Researcher: The target is the addiction module toxin RelE from Gammaproteobacteria: MRVISKKPIREFWERHPEGRPVLEEWFRKVSRLAAVSFPELRQVFRSADYVDGYTLFDVGGNKYRIATVIHYDRQRLYVREVMTHAEYDRNAWRRK

The starting nanobody, numbered sequentially along its chain, is: EVQLVESGGGVVQPGGSLRLSCVASRILVSDIIMAWYRQTPGNQRDWLATIVFDGDIEYADSVKGRFTVSRDNAKNTVYLQMNSLRPEDTALYYCRDEENDYWGQGTLVTVSS

Computed backbone of the complex, before any changes:
Amino acid sequence: MRVISKKPIREFWERHPEGRPVLEEWFRKVSRLAAVSFPELRQVFRSADYVDGYTLFDVGGNKYRIATVIHYDRQRLYVREVMTHAEYDRNAWRRK
Amino acid sequence: EVQLVESGGGVVQPGGSLRLSCVASRILVSDIIMAWYRQTPGNQRDWLATIVFDGDIEYADSVKGRFTVSRDNAKNTVYLQMNSLRPEDTALYYCRDEENDYWGQGTLVTVSS
């Protein structure tokens, strides 16, 4: 899938440098993924969750969360928010 | 309900320029993923460009370098600047909220000599 965009991921690891290796690995894995549905995506990302139209990734052994919107028909993944586990509870990544 | 209203379509000569507008209501354009599409009769809608929350923009290869997306948060508006227009750019142009699957009614662009 094409990730749109890498910018929020890069800005996040600039604030959290120790997360860079796991976030770069997540980016590489999702960029190579050709899943056509959430069930297929979950075969690769076992801890991924689907909540209110968002696909949530658990990265770095529960340290980070990435909220995304995925269009499987166009093979596009839109990055909504990159968060620490603590920031996830703010709901800043959800629509109003 | 989210509402999207396109405007700025018209008749233009080949090589000309137009700027389309998409005004959103009941949602902030800075809080959603907005995309531009176009449709010719008898065909599926073609994706052209997307602007995401942080202002990053992706273009389809067919329009890259000729079309430019911008956003004015104060006017709650997303723009499509179309340059170097060709007859094959003749279509009904739509904006879309990619998160909630809302479409505008479209604005017609005709490129004809």
């Amino acid at each position: 899938m094409r990730v749109i965009s890498k910018k929020p991921i890069r800005e996040f690891w600039e604030r959290h440098p120790e997360g860079r290796p796991v976030l770069e690995e997540w980016f590489r894995k999702v960029s190579r993924l050709a899943a056509v549905s959430f069930p297929e995506l979950r075969q690769v990302f076992r801890s991924a969750d689907y909540v209110d139209g968002y696909t949530l990734f658990d990265v770095g052994g529960n340290k980070y969360r990435i909220a995304t919107v995925i269009h499987y028909d166009r093979q596009r993944l839109y990055v909504r928010e990159v968060m620490t586990h603590a920031e996830y509870d703010r709901n800043a990544w959800r629509r109003k | 309900e989210v509402q999207l209203v396109e405007s700025g379509g018209g008749v233009v000569q080949p090589g000309g320029s137009l700027r389309l507008s998409c005004v959103a209501s009941r949602i902030l354009v800075s809080d959603i993923i907005m995309a531009w599409y176009r449709q010719t009769p008898g065909n599926q809608r073609d994706w052209l460009a997307t602007i995401v929350f942080d202002g990053d923009i992706e273009y389809a290869d067919s329009v890259k370098g000729r079309f430019t997306v911008s956003r004015d948060n104060a006017k709650n508006t997303v723009y499509l600047q179309m340059n170097s227009l060709r007859p094959e750019d003749t279509a009904l142009y739509y904006c879309r909220d990619e998160e909630n699957d809302y479409w505008g009614q479209g604005t017609l662009v005709t490129v004809s000599s």

Modeller: However plausible they look, the structures and binding effects here are all computed, not measured.

Researcher: Is the predicted effect of the binder replacements p.Asp31Glu/p.Thr50Met/p.Asp56Thr on affinity positive, negative, or null?

Modeller: Negative. In the starting design, CDR1's Asp31 makes a backbone hydrogen bond with target Arg80. In CDR2, Thr50 rests on target Tyr78 and Asp56 hydrogen-bonds to target Ser5. The candidate has no reliable pose, so the cause is unclear.

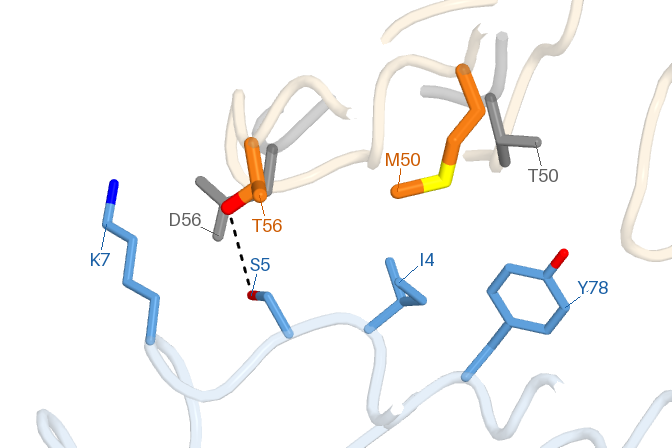
The replacements p.Asp56Thr/p.Thr50Met near Ile4, Ser5 and Tyr78, with old side chains gray, new ones orange and target residues blue. These views use one predicted model apiece and draw its polar contacts as dashes; a bond that most other predictions lack is treated as absent in the text.

Researcher: Would p.Asp54Phe/p.Arg96Asn/p.Glu99Phe be considered affinity-maturing?

Modeller: No, it erodes predicted affinity. CDR2's Asp54 only grazes the target. In CDR3, Arg96 sits near the like charge of target Arg74, while Glu99 touches target Val69 and forms a salt bridge with Arg80. Both a possible repulsion and an attraction are removed, but the new placement is too uncertain to interpret.

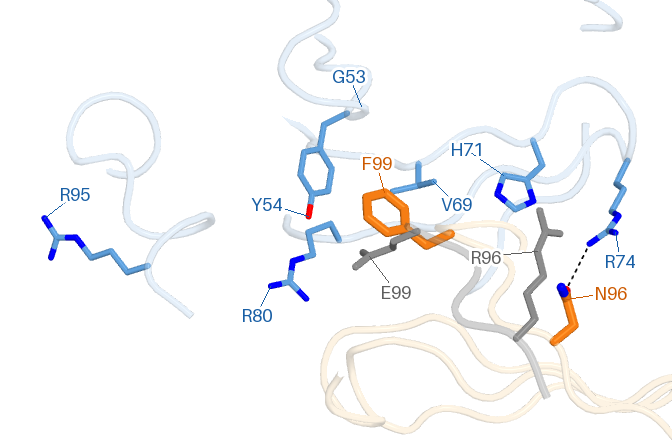
The replacements p.Glu99Phe/p.Arg96Asn near target Val69, Arg74 and Arg80.

Researcher: Is binding impaired by p.Arg96Glu/p.Asn100Ile?

Modeller: No, it's predicted to be preserved. Reversing the charge might seem to suit target Arg74, but Glu96 finds no stable partner. Ile100 in CDR3 only brushes target Arg95, and framework Trp47 moves from target Arg74 to Arg76. The starting design remains the incumbent.

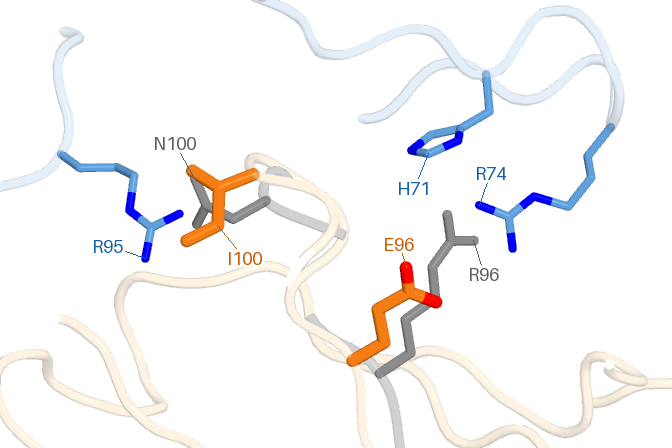
The replacements p.Arg96Glu/p.Asn100Ile near target His71, Arg74 and Arg95.

Researcher: Is the effect of p.Glu99Asp positive, negative, or null?

Modeller: Negative, by prediction. Aspartate keeps the charge but is one methylene shorter, so it may struggle to reach target Arg80 and Val69. That is an inference, since no dependable pose emerges.

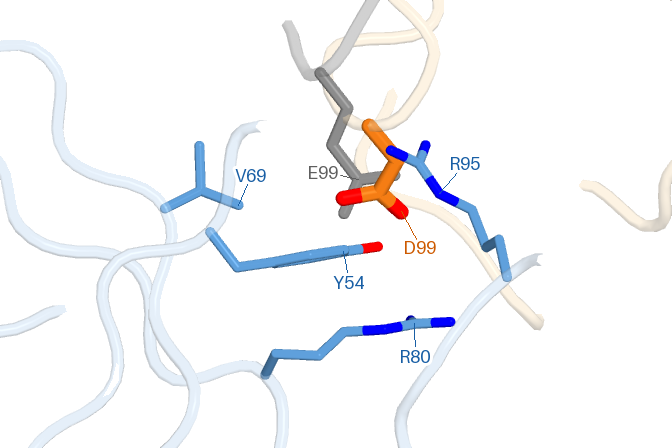
The replacement p.Glu99Asp near target Tyr54, Val69 and Arg80.

Researcher: Would p.Asp31Gly/p.Thr50Ser/p.Glu99Leu mature affinity?

Modeller: No, predicted affinity stays flat. Gly31 lets go of target Arg80, Ser50 hardly reaches target Tyr78, and Leu99 trades the salt bridge for packing against target Tyr54. Meanwhile, binder Val52 packs against target Ile4, and binder Asp54 and Glu58 gain hydrogen bonds to target Ser5 and Tyr78. These gains may offset the losses, so the bridge isn't indispensable in every setting.

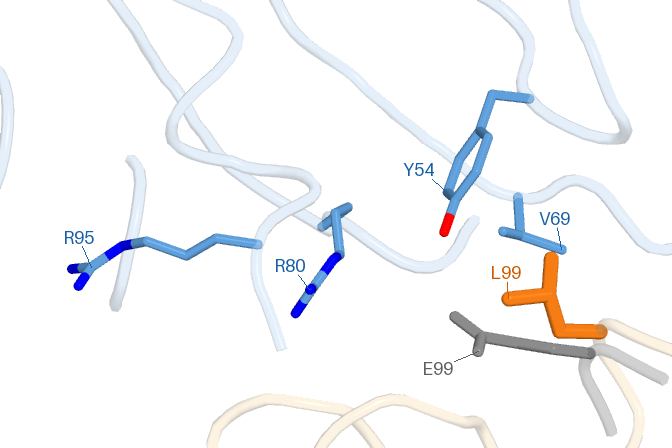
The replacement p.Glu99Leu near target Tyr54, Val69 and Arg80.

Researcher: Is binding impaired by p.Phe53Lys/p.Glu99Trp/p.Asn100Trp?

Modeller: Yes, the prediction has it impaired. CDR2's Phe53 lies against target Arg80, which also pairs with binder Glu99. Putting a positive lysine there while removing the acid could be unfavorable, as could the added bulk in CDR3, but no trustworthy pose shows which matters.

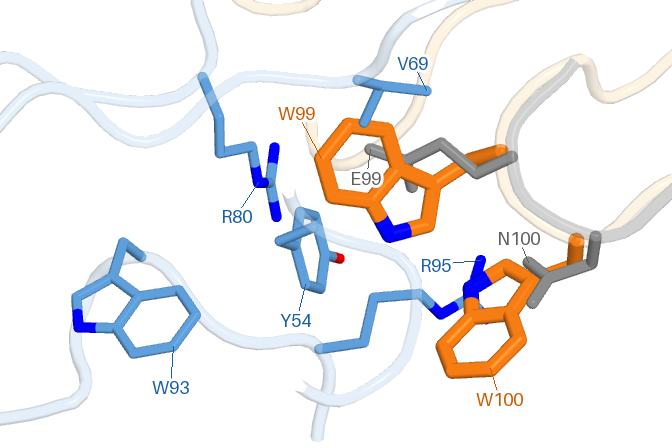
The replacements p.Glu99Trp/p.Asn100Trp, laid onto the earlier design's pose, near target Tyr54, Arg80 and Arg95.

Researcher: What about p.Glu99Asn: positive, negative, or null?

Modeller: Negative in the prediction, and the binder's placement is uncertain. Like aspartate, asparagine is short and polar. It plausibly offers neither glutamate's reach to target Arg80 nor leucine's nonpolar packing on target Tyr54.

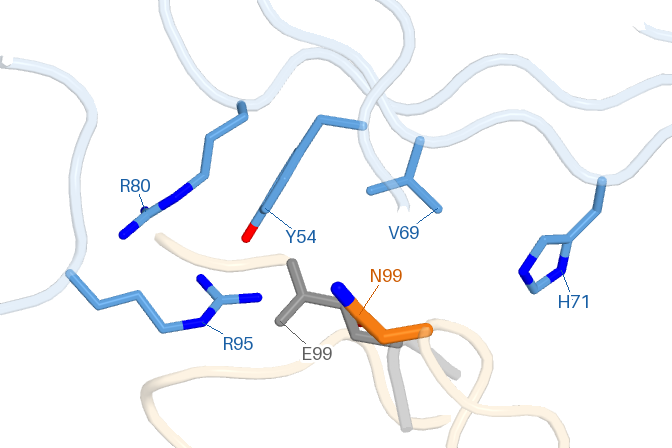
The replacement p.Glu99Asn near target Tyr54, Val69 and Arg80.

Researcher: Would p.Asp31Trp/p.Thr50Met count as affinity-maturing?

Modeller: No, it erodes computed affinity and leaves no reliable pose. Both candidates with Met50 fare worse, which hints at limited room where binder Thr50 meets target Tyr78. Both also alter binder position 31, however, so methionine can't be singled out.

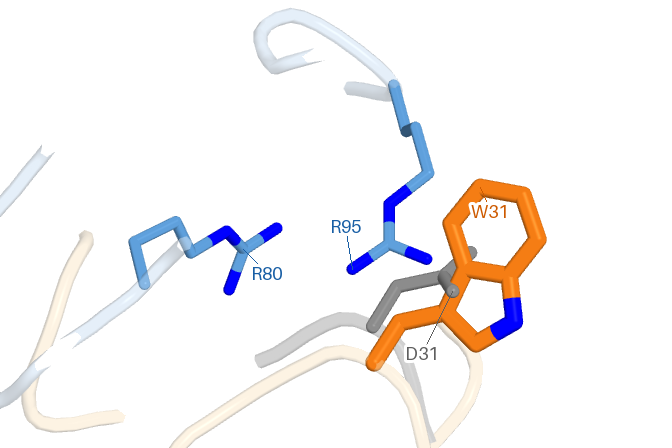
The replacement p.Asp31Trp near target Arg80 and Arg95.

Researcher: Does p.Glu98Asn impair binding?

Modeller: Yes, it's predicted to. Glu98 in CDR3 forms a salt bridge with target Arg74, and meets target His71 through packing and a backbone hydrogen bond. A neutral amide cannot make that bridge. The lost charge is a likely cause, though the candidate's pose is unresolved.

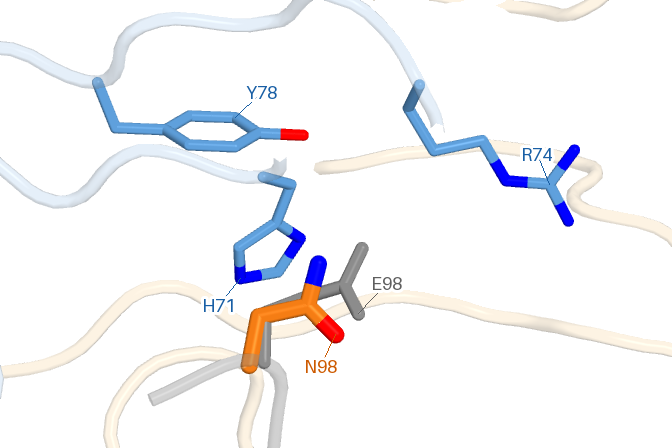
The replacement p.Glu98Asn near target His71, Arg74 and Tyr78.

Researcher: Is the effect of p.Phe53Trp/p.Glu99Leu positive, negative, or null?

Modeller: About null as predicted, with some doubt because the pose is unreliable. Tryptophan offers target Arg80 a broader ring, while leucine removes its salt-bridge partner. I can't tell whether these cancel or both matter little. The starting design is still the incumbent.

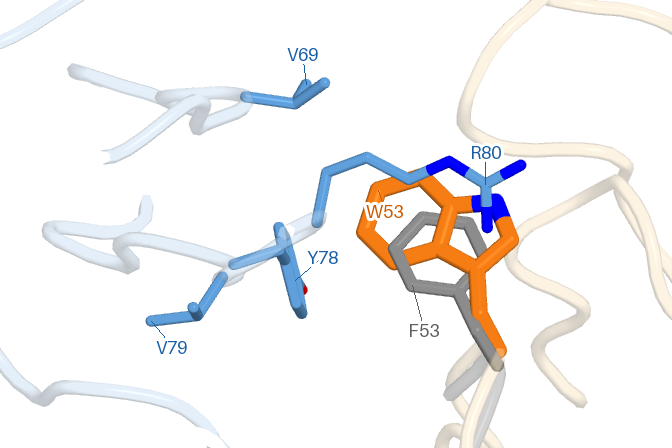
The replacement p.Phe53Trp near target Val69, Tyr78, Val79 and Arg80.

Researcher: Would p.Ile27Tyr/p.Val52Tyr/p.Asp54Ile be a maturing change?

Modeller: No, it erodes modelled affinity. CDR1's Ile27 has no lasting contact, CDR2's Val52 skims target Ile4 and Tyr78, and Asp54 skims target Ser5, Lys7 and Pro8. Light contact need not mean room for larger side chains, though without a credible pose crowding is only a guess.

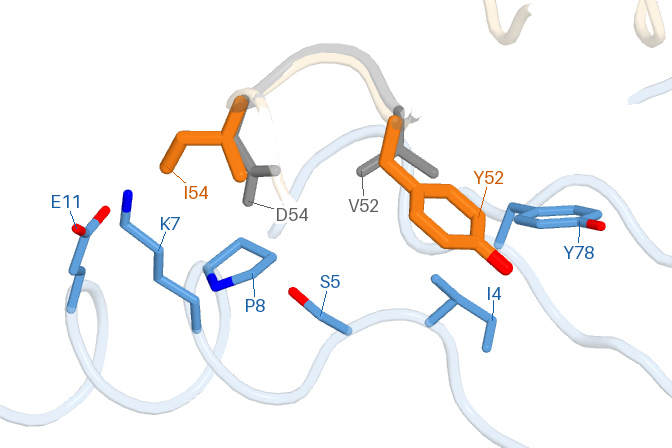
The replacements p.Asp54Ile/p.Val52Tyr, laid onto the earlier design's pose, near target Ile4, Ser5, Pro8 and Tyr78.

Researcher: Is binding impaired by p.Glu58Asp?

Modeller: Not at all; predicted binding is greatly enhanced, and this becomes the incumbent. Glu58 in CDR2 packs against Arg2, Ile4 and Arg76 on the target's strands and forms salt bridges with both arginines. Asp58 keeps those bridges and adds packing and a hydrogen bond with target Tyr78. Binder Val52 also settles against target Ile4.

The shorter acid seems to seat CDR2 more snugly. That apparently outweighs the packing lost by binder Ile33, Glu98 and Glu99 against target Tyr78, His71 and Val69, respectively.

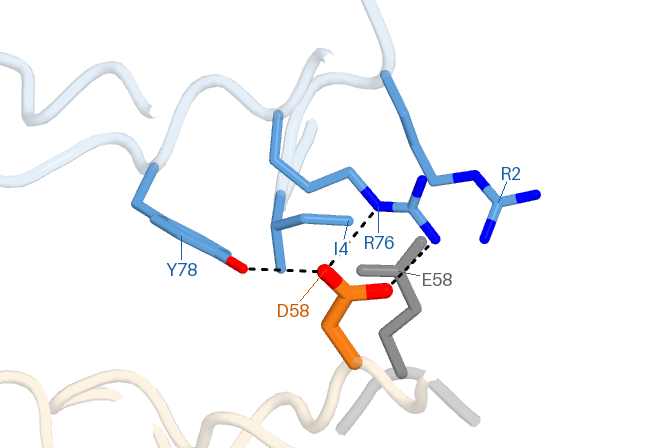
The replacement p.Glu58Asp near target Arg2, Ile4, Arg76 and Tyr78.

Researcher: On that incumbent, is p.Val52Leu/p.Phe53Ser positive, negative, or null?

Modeller: Strongly negative in the prediction. Binder Val52 now fits against target Ile4 and Tyr78, and Phe53 covers target Arg80. Leucine may crowd the first site, and serine strips the ring from the second. With no convincing pose, either or both could be responsible.

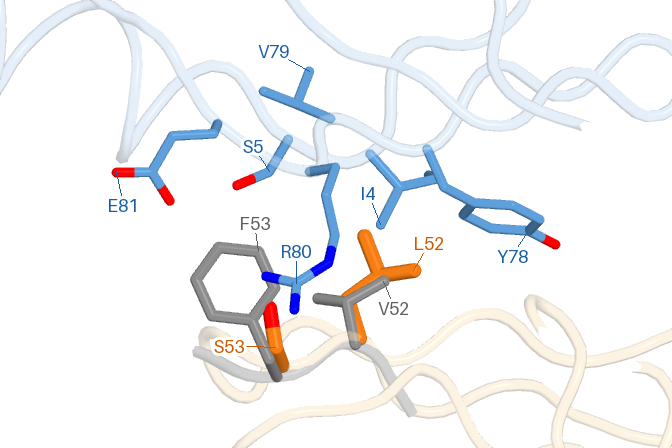
The replacements p.Val52Leu/p.Phe53Ser, laid onto the earlier design's pose, near target Ile4, Tyr78 and Arg80.

Researcher: Would p.Asp58Tyr/p.Arg96Thr mature affinity?

Modeller: No, it erodes predicted affinity. The binder shifts, with Tyr58 lying against target Ile4 and Ser5 and hydrogen-bonding to the serine. The salt bridges to target Arg2 and Arg76 disappear, as does binder Val52's packing on Ile4. Thr96 gives up only a faint contact with target His71, so I suspect the lost acid, although it isn't isolated.

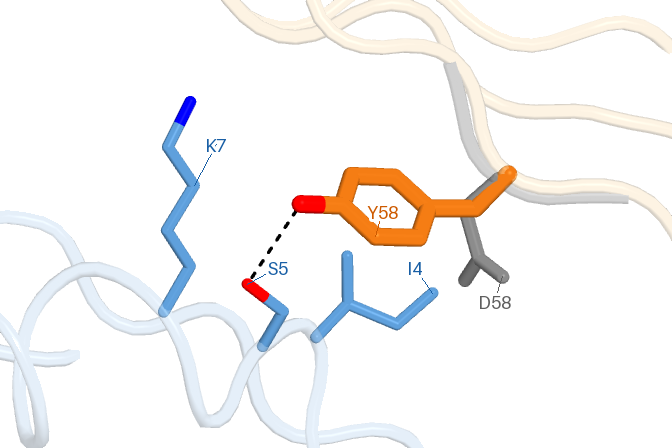
The replacement p.Asp58Tyr, with the old binder laid onto the new pose, near target Ile4, Ser5 and Lys7.

Researcher: Is binding impaired by p.Asp31Asn?

Modeller: No, it's preserved in the model, and the incumbent stays. Asn31 keeps the hydrogen bond to target Arg80. That bond uses the binder's backbone, which probably explains why the side chain's charge is dispensable.

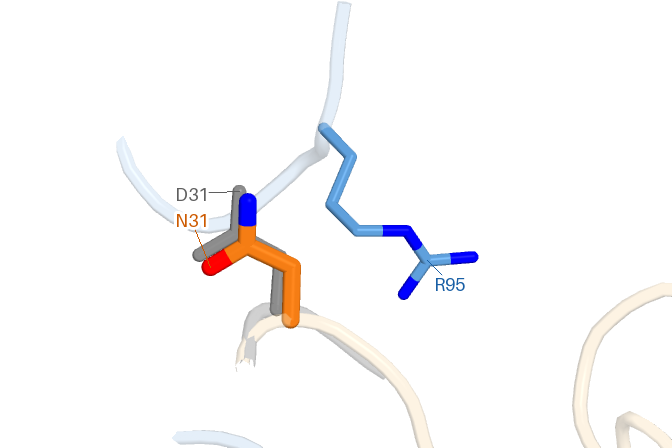
The replacement p.Asp31Asn near target Arg95.

Researcher: Is the effect of p.Asp54His/p.Asp58Tyr/p.Glu99His positive, negative, or null?

Modeller: Strongly negative, as computed. The binder loses Asp58, the partner of target Arg2 and Arg76, and Glu99, which now holds target Tyr54 as well as Arg80. The peripheral Asp54 goes too. Removing these acids opposite an arginine-rich surface is a plausible cause, but there is no firm pose to confirm it.

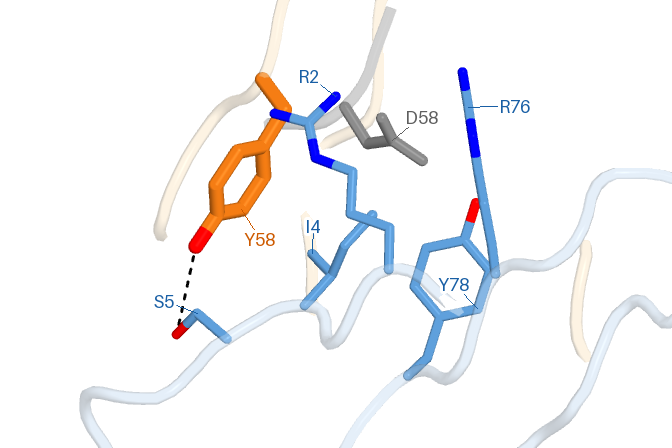
The replacement p.Asp58Tyr near target Arg2, Ile4, Arg76 and Tyr78.

Researcher: Would p.Asp31Asn/p.Phe53Trp/p.Glu98Asp be considered affinity-maturing?

Modeller: Yes, it matures predicted affinity, and all three replacements enter the incumbent. Where Phe53 packed only on target Arg80, Trp53 spreads across Val69, Tyr78 and Val79 as well. Asp98 keeps the salt bridge to target Arg74 and packs against His71, while Asn31 only grazes target Arg80 and Lys96. Binder Ile33 regains target Tyr78, though binder Thr50 loses a hydrogen bond to it.

The wider ring is an attractive explanation, since Asn31 alone made little difference, but its share can't be separated from Asp98's.

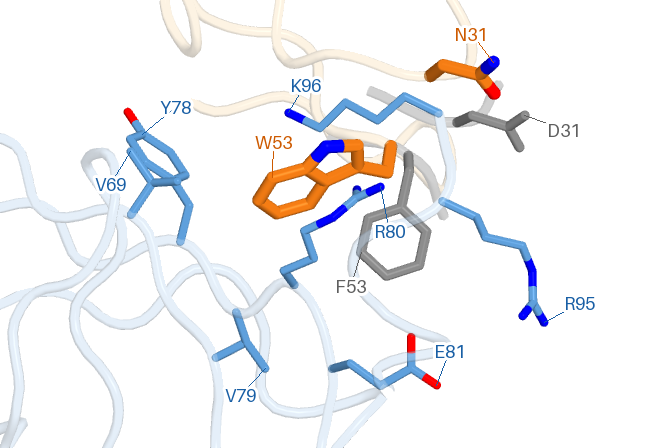
The replacements p.Phe53Trp/p.Asp31Asn near target Val69, Tyr78, Val79, Arg80 and Lys96.

Researcher: Does p.Asn31Trp/p.Asn100Lys impair binding?

Modeller: No, predicted binding is preserved. Trp31 makes only glancing contacts. Unlike the loosely engaged Asn100, Lys100 forms a salt bridge with target Asp52, hydrogen-bonds to its backbone and packs against target Tyr54 and Arg95. However, binder Asp56 loses its bond to target Ser5, which binder Asp54 takes up, and Asp58 loses packing on target Tyr78. The changes may balance, and neither replacement is kept.

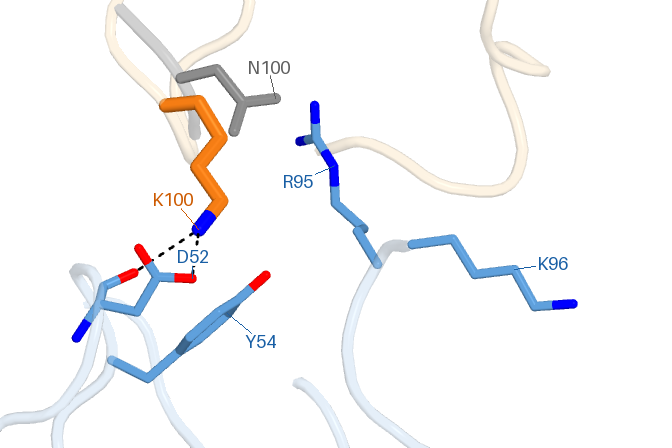
The replacement p.Asn100Lys near target Asp52, Tyr54, Arg95 and Lys96.

Researcher: Is the effect of p.Asp54Gln/p.Tyr59Phe positive, negative, or null?

Modeller: Positive in the prediction, and both are carried forward. Asp54 only skimmed target Ser5 and Lys7, whereas Gln54 hydrogen-bonds to the backbone of target Val79 and Arg80. Glutamine is longer and can donate hydrogen bonds, which suits exposed backbone on a strand. Next to binder Asp58, Phe59 only brushes target Arg76, where Tyr59 made a backbone hydrogen bond. Gln54 looks the likelier contributor, though it isn't tested alone.

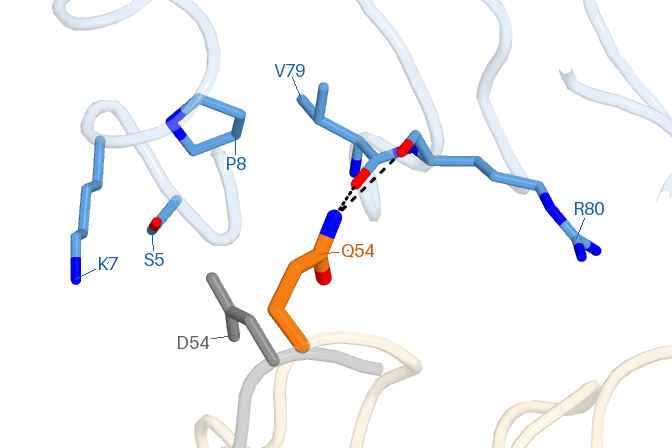
The replacement p.Asp54Gln near target Ser5, Lys7, Val79 and Arg80.

Researcher: Which design is best overall?

Modeller: The one carrying p.Asp31Asn/p.Phe53Trp/p.Asp54Gln/p.Glu58Asp/p.Tyr59Phe/p.Glu98Asp. It is predicted to bind far better than the start, with a confidently modelled interface. Its sequence is: EVQLVESGGGVVQPGGSLRLSCVASRILVSNIIMAWYRQTPGNQRDWLATIVWQGDIDFADSVKGRFTVSRDNAKNTVYLQMNSLRPEDTALYYCRDDENDYWGQGTLVTVSS

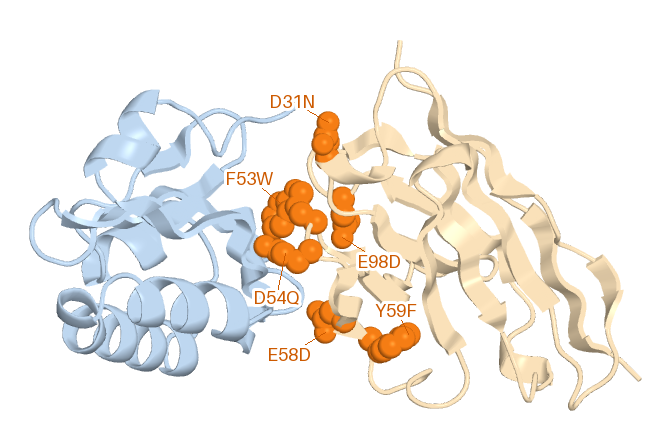
The whole final complex, with the target pale blue, the binder pale orange and side chains that differ from the start as orange spheres.

Researcher: What does this target want from a binder?

Modeller: The predictions favor well-placed acids around a nonpolar center. At binder position 58 they prefer aspartate, which pairs with target Arg76 and hydrogen-bonds to Tyr78. They favor an acid at 98 for target Arg74, and glutamate at 99 for target Arg80 and Tyr54. Length matters as well as charge, since shortening the acid helps at 58 and hurts at 99.

In the center, the favored design has compact Ile33, Thr50 and Val52 against target Tyr78, and a broad aromatic at 53 spanning target Val69 and Tyr78 to Arg80. Around them, binder Gln54 reaches the target's backbone and Asp56 bonds to target Ser5, while framework Tyr37 and Trp47 meet target Arg74. Binder positions 31 and 100 look more forgiving.

The predictions argue against neutralizing binder position 98 or putting short polar residues at 99. On the weaker evidence of combined replacements, they also discourage tyrosine at 58, added bulk at 50 or 52, and loss of the ring at 53.